# Mutations at the interface of a nanobody and a GH16 domain-containing protein

The target is a bacterial GH16 domain-containing protein: MRSGFPLLLLPLALSAGEWREVWRDDFNGKELDWTKWSVEENGHGGGNNELQYYFDRPQNLRVEDGHLIIEARKEKVNVAGVQKDYSSARIRTKRRADWLYGRFEMSAQLPAGKGVWPAFWMLPSEEKYGGWAASGEIDIMEFKGHEPDQVHGTLHFGAPWPKNIYKGQPYRLPKGDFTSGFHVFAVEWERESFRWFVDGIQVQEQKEWNSSGGPYPAPFDQKYFLLLNLAVGGGFGGPVGAETRFPARFKVDYVRVLQR

The starting binder is a nanobody, numbered sequentially rather than by an antibody scheme: QVQLVESGGGLVQAGGSLRLSCAASGRTYSINNMGWFRQAPGKERDIVAAINLGTGETYYADSVKGRFTISRDNAKNTVYLQMNSLKPEDTAVYYCNASPGGLGVENINSSWGQGTQVTVSS

Here is the predicted structure of the unmutated complex.
């Protein structure tokens, strides 16, 4: 007979891979939950030559029929001398919620058209290891409208610009594209690994990164907050196509965070 | 893809100047950052200068600050490296690098030119 000792049932069994939901937004209210999200208003382009101005307006950001709607529009914008030909929205949980490790999951229908660039991603709450990207960035899902059957998961790390490193790869949907219905996008972030999922399928794993500001597993050993936005153009999104229809809508059914 | 062609290298006496050019072609909308690297014999390829094509923000290695200036002409998809007060230790092959993100050899999605030789005689 083995001694059958039970001591492993204590703390290790409690952490035995069981995910527990710690935060959620179902977007089921009459408006966005401002205790969970704040809005960016700017047109600086993020260092990516993005073409939109981000607004806090119902035209660009609302809750409708149980969905978050982030809507890009083609319109002339002139705000304090900043001129853009598109408007959109960008929201974040900064100073409202952040996490160290976990599963970060979104169900969304992605917008169609060349030049659209929806994203679900994370930034560190503090620049503990120095400027971007020495303090890191976690991209759970990025999509560009001219490749509508593909999404990308990416880590940014290393030294501050221009010596930052990014690593990621696309996932191609076997049939159809991401614009015709809802899909589930997730990353599972642990101390020494990131795993990306699309519709429950693991599509990427990364276990190697670095930071000039600290030892491994820096920069991904600190708290990060969530972001959602719909960019237009830029280096990743590419030129807006002549046939691209506006408004273009990024529809989010839910966002949730689980930890173990 | 993006193709990069360098020009402007050559032989120059110490204290002299050269201007390097890097012309980009192909899918140039996809690049956000461009820069210059150099590799002396027996050395690793090291960054010299960089520029963000959208904002104009620049970076310089300490060894060239005050002597080199990077600039851009976005209409021509070209960046320049003005190299003044050249020293023998500036002798190297100079490479243009372009990327949607970070620059350097660890960014495998970046594009490189073929290089141009700069030789500074004492």
């Amino acid at each position: 007979m083995r001694s059958g000792f039970p001591l492993l049932l204590l703390p290790l069994a409690l952490s035995a891979g069981e995910w527990r939901e710690v935060w959620r937004d179902d977007f089921n209210g009459k408006e966005l939950d401002w205790t969970k999200w704040s809005v960016e208003e700017n047109g600086h382009g993020g260092g990516n030559n993005e073409l939109q101005y981000y607004f806090d307006r119902p035209q660009n950001l609302r809750v409708e029929d149980g969905h978050l709607i982030i809507e890009a529009r083609k319109e002339k914008v002139n705000v304090a001398g900043v001129q853009k030909d598109y408007s959109s929205a960008r929201i974040r949980t900064k100073r409202r919620a952040d996490w160290l490790y976990g599963r970060f999951e979104m169900s969304a229908q992605l917008p169609a058209g060349k030049g659209v660039w929806p994203a679900f991603w994370m930034l560190p709450s503090e620049e503990k290891y120095g400027g971007w990207a020495a303090s890191g960035e976690i991209d759970i899902m990025e999509f560009k409208g001219h490749e509508p059957d593909q999404v990308h998961g990416t880590l940014h790390f290393g030294a501050p610009w221009p010596k930052n490193i990014y690593k990621g790869q696309p996932y191609r949907l076997p049939k159809g594209d991401f614009t015709s219905g809802f899909h589930v996008f997730a990353v599972e972030w642990e101390r020494e690994s990131f795993r990306w999922f699309v519709d429950g399928i693991q599509v990427q794993e990364q276990k190697e990164w670095n930071s000039s500001g600290g030892p491994y597993p820096a920069p991904f050993d600190q708290k990060y907050f969530l972001l959602l936005n719909l960019a237009v153009g830029g280096g990743f999104g590419g030129p807006v196509g002549a046939e691209t229809r506006f408004p273009a809508r990024f529809k989010v059914d839910y966002v949730r965070v689980l930890q173990r | 893809q993006v193709q990069l062609v360098e020009s402007g290298g050559g032989l120059v006496q110490a204290g002299g100047s050269l201007r390097l050019s890097c012309a980009a072609s192909g899918r140039t909308y996809s690049i956000n950052n461009m820069g210059w690297f150099r590799q002396a014999p027996g050395k690793e390829r090291d960054i010299v200068a960089a520029i963000n094509l959208g904002t104009g923000e620049t970076y310089y290695a300490d060894s060239v600050k005050g002597r080199f200036t990077i600039s851009r002409d976005n209409a021509k998809n070209t960046v320049y490296l003005q190299m003044n007060s050249l020293k023998p230790e500036d002798t190297a092959v100079y490479y243009c690098n372009a990327s949607p993100g970070g620059l350097g050899v660890e960014n495998i999605n970046s594009s490189w030119g073929q290089g141009t030789q700069v030789t500074v005689s004492s």

All structures and effects described here come from computed predictions, not measurements.

## 1. T58W/G102K

In the binder, T58 of CDR2 grazes target W161, and G102 of CDR3 lightly touches target P162, N164 and Y166. Relative to the starting design, T58W/G102K makes the nanobody a far poorer predicted binder. The mutant has no reliable binding position. Either larger side chain might crowd the interface, but their effects cannot be separated.

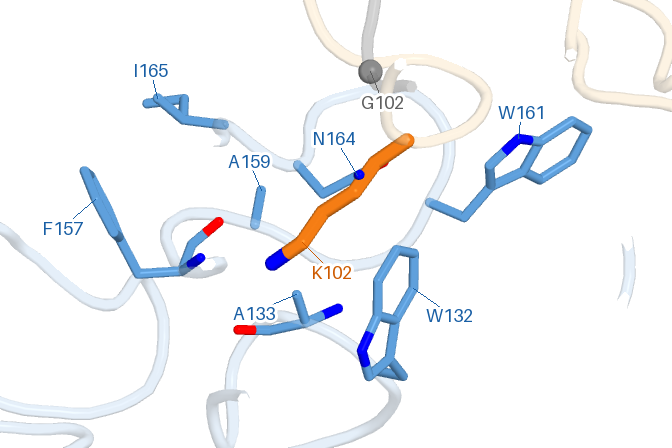
G102K overlaid on the earlier pose, with the old residue gray, the new orange, and target residues, including W161, N164 and I165, blue. Each close-up shows one of several predicted models, with close polar atoms joined by dashes; the description keeps to bonds found in a majority of the models.

## 2. Y29F/L53N

Y29 of CDR1 rests against target G238 and P239, while L53 of CDR2 has no consistent partner. The mutant's modelled interaction loses much strength against the starting design. F29 makes no stable contact, and N53 only brushes target N49. Binder N32 and E106 also lose their packing against target N48 and I165, respectively. The tyrosine hydroxyl may help seat CDR1, although L53N could equally be responsible.

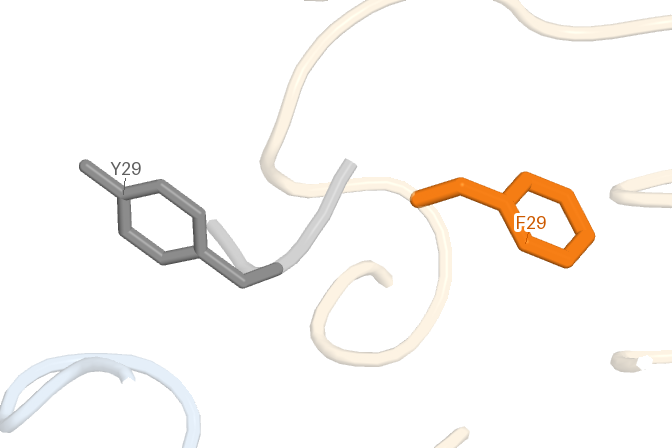
Y29F, with the earlier binder overlaid on the new pose and no target residue near enough to draw.

## 3. I51F/G102L

I51 of CDR2 skims target W161, and binder G102 lies beside target P162, N164 and Y166. For this mutant, predicted affinity falls far below that of the starting design. No dependable pose emerges. A second loss involving G102 suggests that the loop needs glycine's small size or flexibility, though neither mutant isolates it.

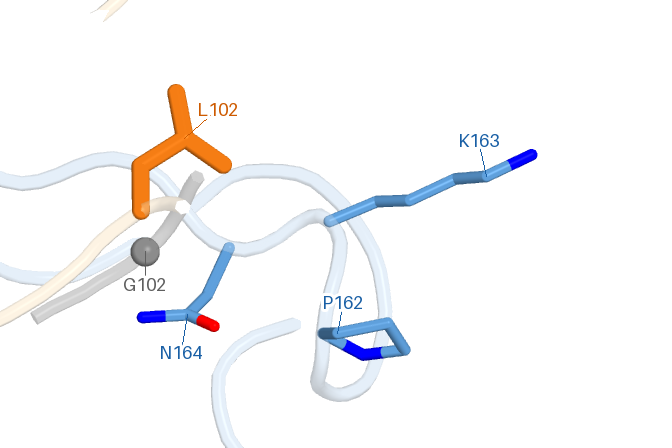
G102L beside target P162, K163 and N164.

## 4. L103Y/N107I

In CDR3, L103 shares a backbone-to-backbone hydrogen bond with target P162, and N107 hydrogen-bonds to the backbone of target N164 and Y166. Relative to the starting design, L103Y/N107I greatly weakens the computed association. The binder shifts, bringing its N52 against target W161, but Y103 only grazes target N164 and I107 has no lasting contact. Isoleucine's side chain cannot replace asparagine's hydrogen bonds, which probably contributes to the loss.

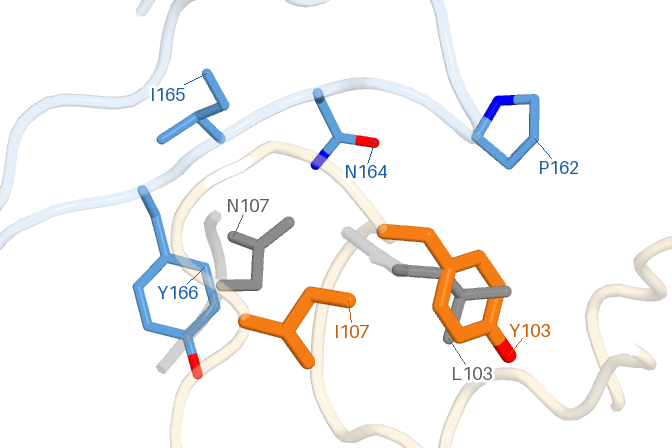
L103Y/N107I with target P162, N164, I165 and Y166.

## 5. Y29L/N107V

This pair replaces the binder ring lying on target G238 and P239 and the amide bonded to target N164 and Y166. The mutant is expected to bind far less avidly than the starting design. Its placement on the target is uncertain. Valine, like isoleucine, lacks a polar side chain, and leucine offers no flat ring, so two anchors may be weakened together.

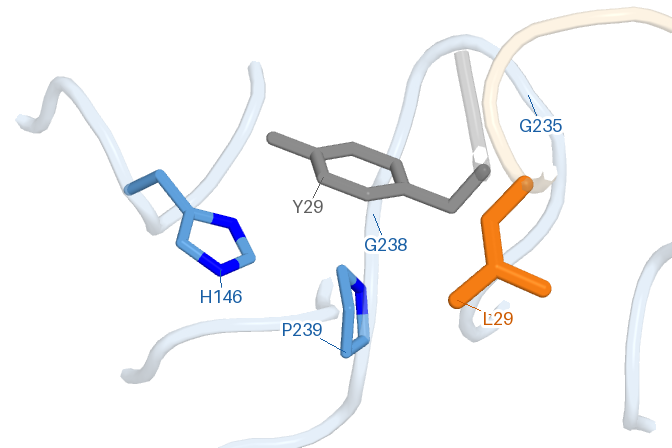
Y29L with target H146, G235, G238 and P239.

## 6. G54F

G54 of CDR2 makes marginal contact with target N49. Predicted binding with G54F holds at about the starting level, and the mutation is not kept. F54 packs against target N49, and binder Y59 gains packing and a hydrogen bond with target K163. However, binder R27 comes close to target K144, and repulsion between these positive charges may offset the gains.

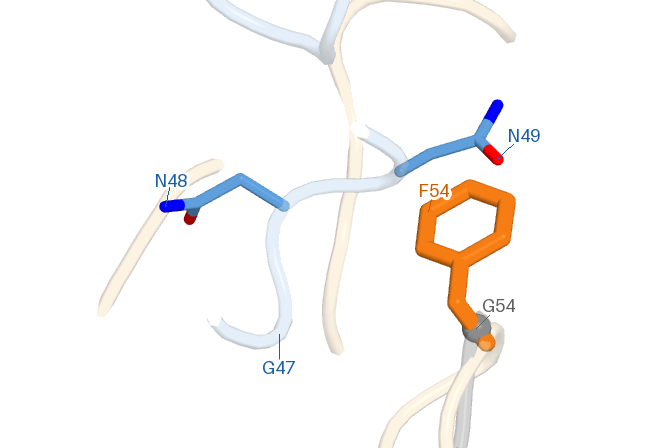
G54F beside target G47, N48 and N49.

## 7. I108K/N109D

In CDR3, I108 has no regular contact with the target, and N109 just reaches target Y166. Relative to the starting design, I108K/N109D makes the nanobody a better predicted binder, and both mutations are carried forward. D109 packs against target Y166 and hydrogen-bonds to it, while K108 remains without a partner. Aspartate, a good hydrogen-bond acceptor, is the likelier contributor, although neither mutation is tested alone.

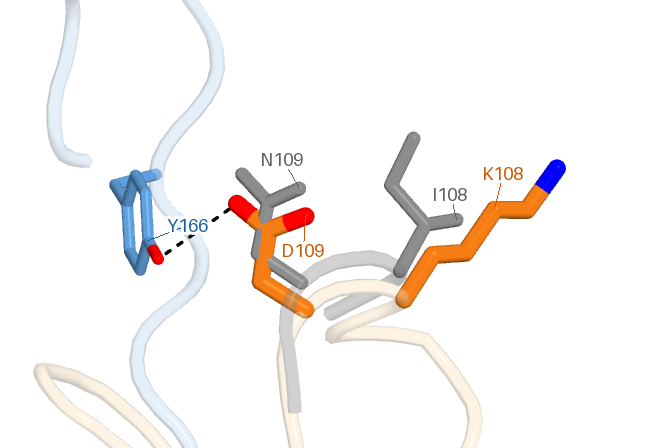
I108K/N109D with target Y166.

## 8. Y29N/G102D

Binder Y29 covers target G238 and P239, while G102 lightly meets target P162, N164 and Y166. The mutant's predicted interaction is far weaker than that of the best design so far. It cannot be placed with confidence. Losing the ring and putting a charged side chain in place of glycine are both plausible causes, consistent with earlier mutants at these positions.

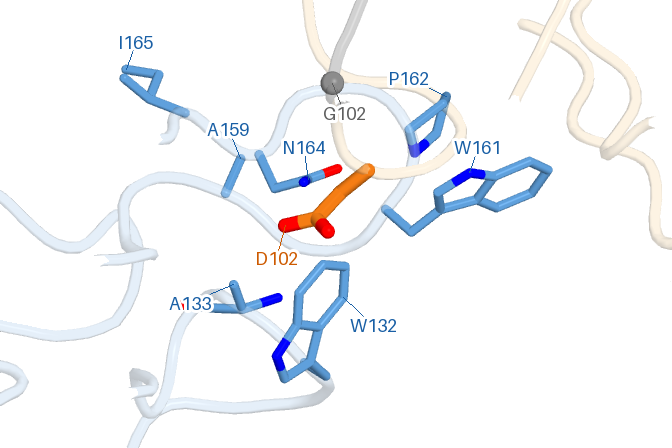
G102D overlaid on the earlier pose, among target residues including W132, W161, P162 and N164.

## 9. N33M

N33 of CDR1 both hydrogen-bonds to target W161 and packs against it. For N33M, computed affinity rises relative to the best design so far, and the mutation is kept. M33 retains the packing without the hydrogen bond, suggesting that a flexible nonpolar side chain suits the indole ring better.

Adjustments elsewhere may also matter. The backbone of binder G101 gains a hydrogen bond to target N164, and binder N107 settles against target Y166. Meanwhile, binder I47 loses its packing with target K163, and binder L103 its backbone bond to target P162.

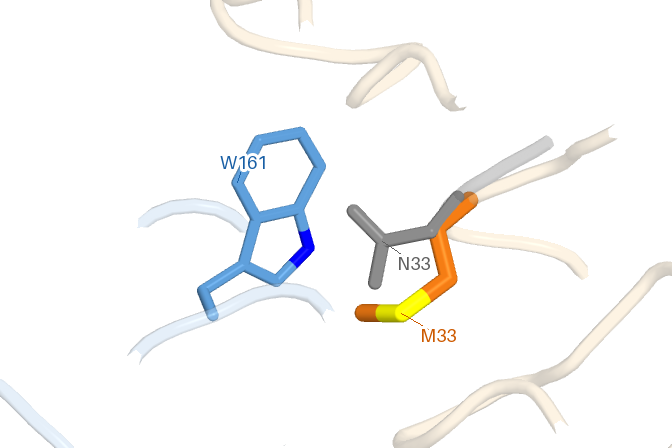
N33M beside target W161.

## 10. T55H

T55 of CDR2 brushes target G47. Relative to the best design so far, T55H leaves the modelled association essentially unaltered, and threonine stays. H55 touches the same glycine just as lightly, so this position seems peripheral.

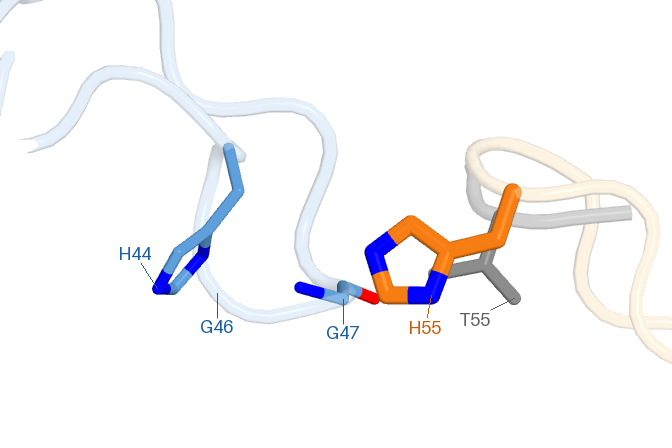
T55H with target H44, G46 and G47.

## 11. Y29L/S30T

In CDR1, Y29 lies across target G238 and P239, and S30 grazes target G235. The mutant is predicted to bind less avidly than the best design so far. L29 packs against target P239 but no longer G238, while T30 keeps serine's faint contact. The loss probably reflects leucine covering less of this loop than tyrosine, though S30T cannot be excluded.

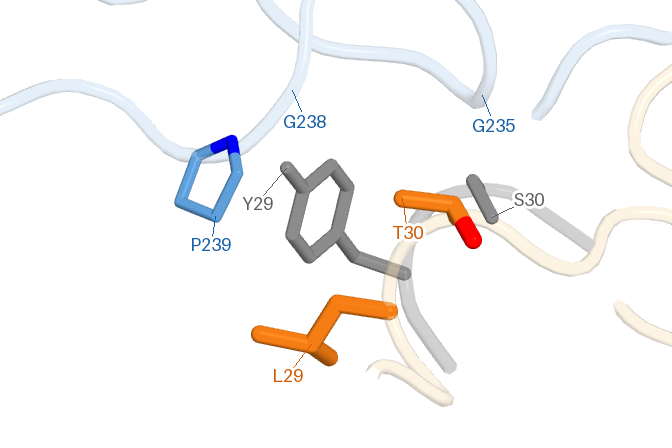
Y29L/S30T with target G235, G238 and P239.

## 12. S99W

S99 of CDR3 is in slight contact with target Y166. Predicted binding with S99W worsens sharply against the best design so far. The mutant finds no convincing pose, and the likeliest reason is that tryptophan is too bulky for the space serine occupies.

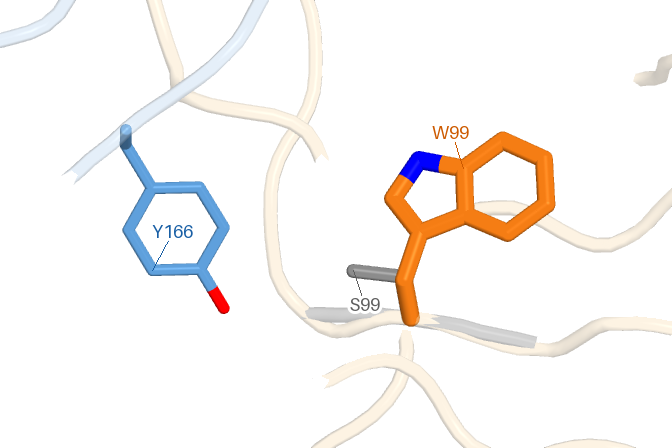
S99W overlaid on the earlier pose, beside target Y166.

## 13. N52H/L103V

In the best design so far, binder N52 only skims target G47 and W161, as binder L103 does target P162 and N164. Relative to that design, N52H/L103V makes the nanobody a much poorer predicted binder. Yet H52 packs against both its target neighbours and hydrogen-bonds to the G47 backbone, while V103 keeps leucine's light contacts. The contacts do not explain this result.

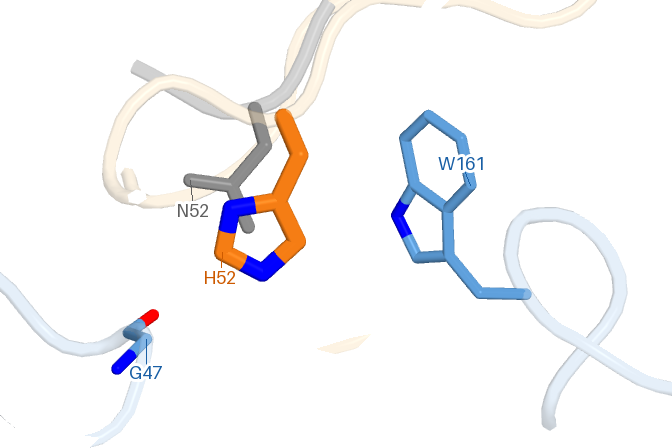
N52H with target G47 and W161.

## 14. G101Y/G104N

In CDR3, G101 hydrogen-bonds through its backbone to target N164, and G104 has no persistent contact. The mutant's modelled interaction gains strength over the best design so far, and both mutations are kept. Y101 preserves the backbone bond and packs against target H156 and Y166. N104 hydrogen-bonds to the backbone of target K163 and rests on target I165.

Binder S99 also gains a hydrogen bond to target Y166, and binder P100 and Y59 gain packing against target Y166 and K163, respectively, while binder A50 loses its packing with target W161. Both new side chains appear to engage underused surface, so neither can take sole credit.

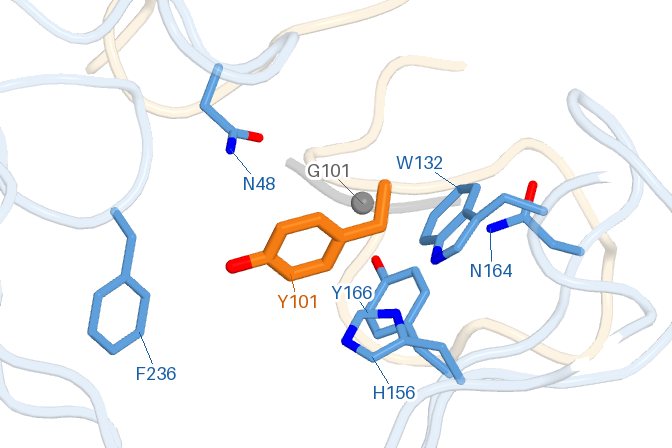
G101Y among target N48, W132, H156, N164, Y166 and F236.

## The best design and what the target favors

The best design overall carries N33M/G101Y/G104N/I108K/N109D. Its interface is confidently modelled, and it is predicted to bind far better than the starting design.

Its sequence is: QVQLVESGGGLVQAGGSLRLSCAASGRTYSINMMGWFRQAPGKERDIVAAINLGTGETYYADSVKGRFTISRDNAKNTVYLQMNSLKPEDTAVYYCNASPYGLNVENKDSSWGQGTQVTVSS

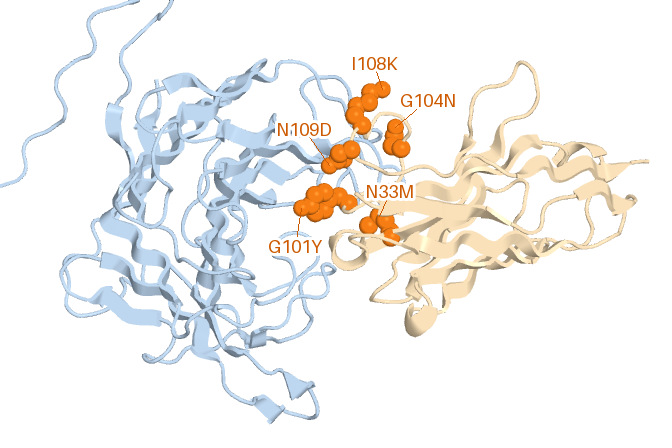
The whole final complex, with the target pale blue, the binder pale orange and the mutated side chains as orange spheres.

The predictions favor a binder that grips the target from W161 to Y166. Target W161 and P162 mainly take packing contacts, supplied by binder M33, A50, E57 and Y59, with methionine preferred to asparagine at position 33. The target backbone along this stretch takes hydrogen bonds from the main chain of binder Y101 and L103 and from asparagines at 104 and 107. Around target Y166, the favored binder combines a small polar S99, the rings of P100 and Y101, and a hydrogen-bonding D109. Binder Y29 provides a second anchor on target G238 and P239, and binder N32 rests on target N48.

The predictions disfavor a bulky tryptophan at binder position 99. They also disfavor every mutant that replaces binder Y29, G102, L103 or N107, although each of these changes comes with a second mutation. Larger side chains at binder positions 54 and 55 bring no clear benefit, and added contacts alone do not ensure stronger predicted binding.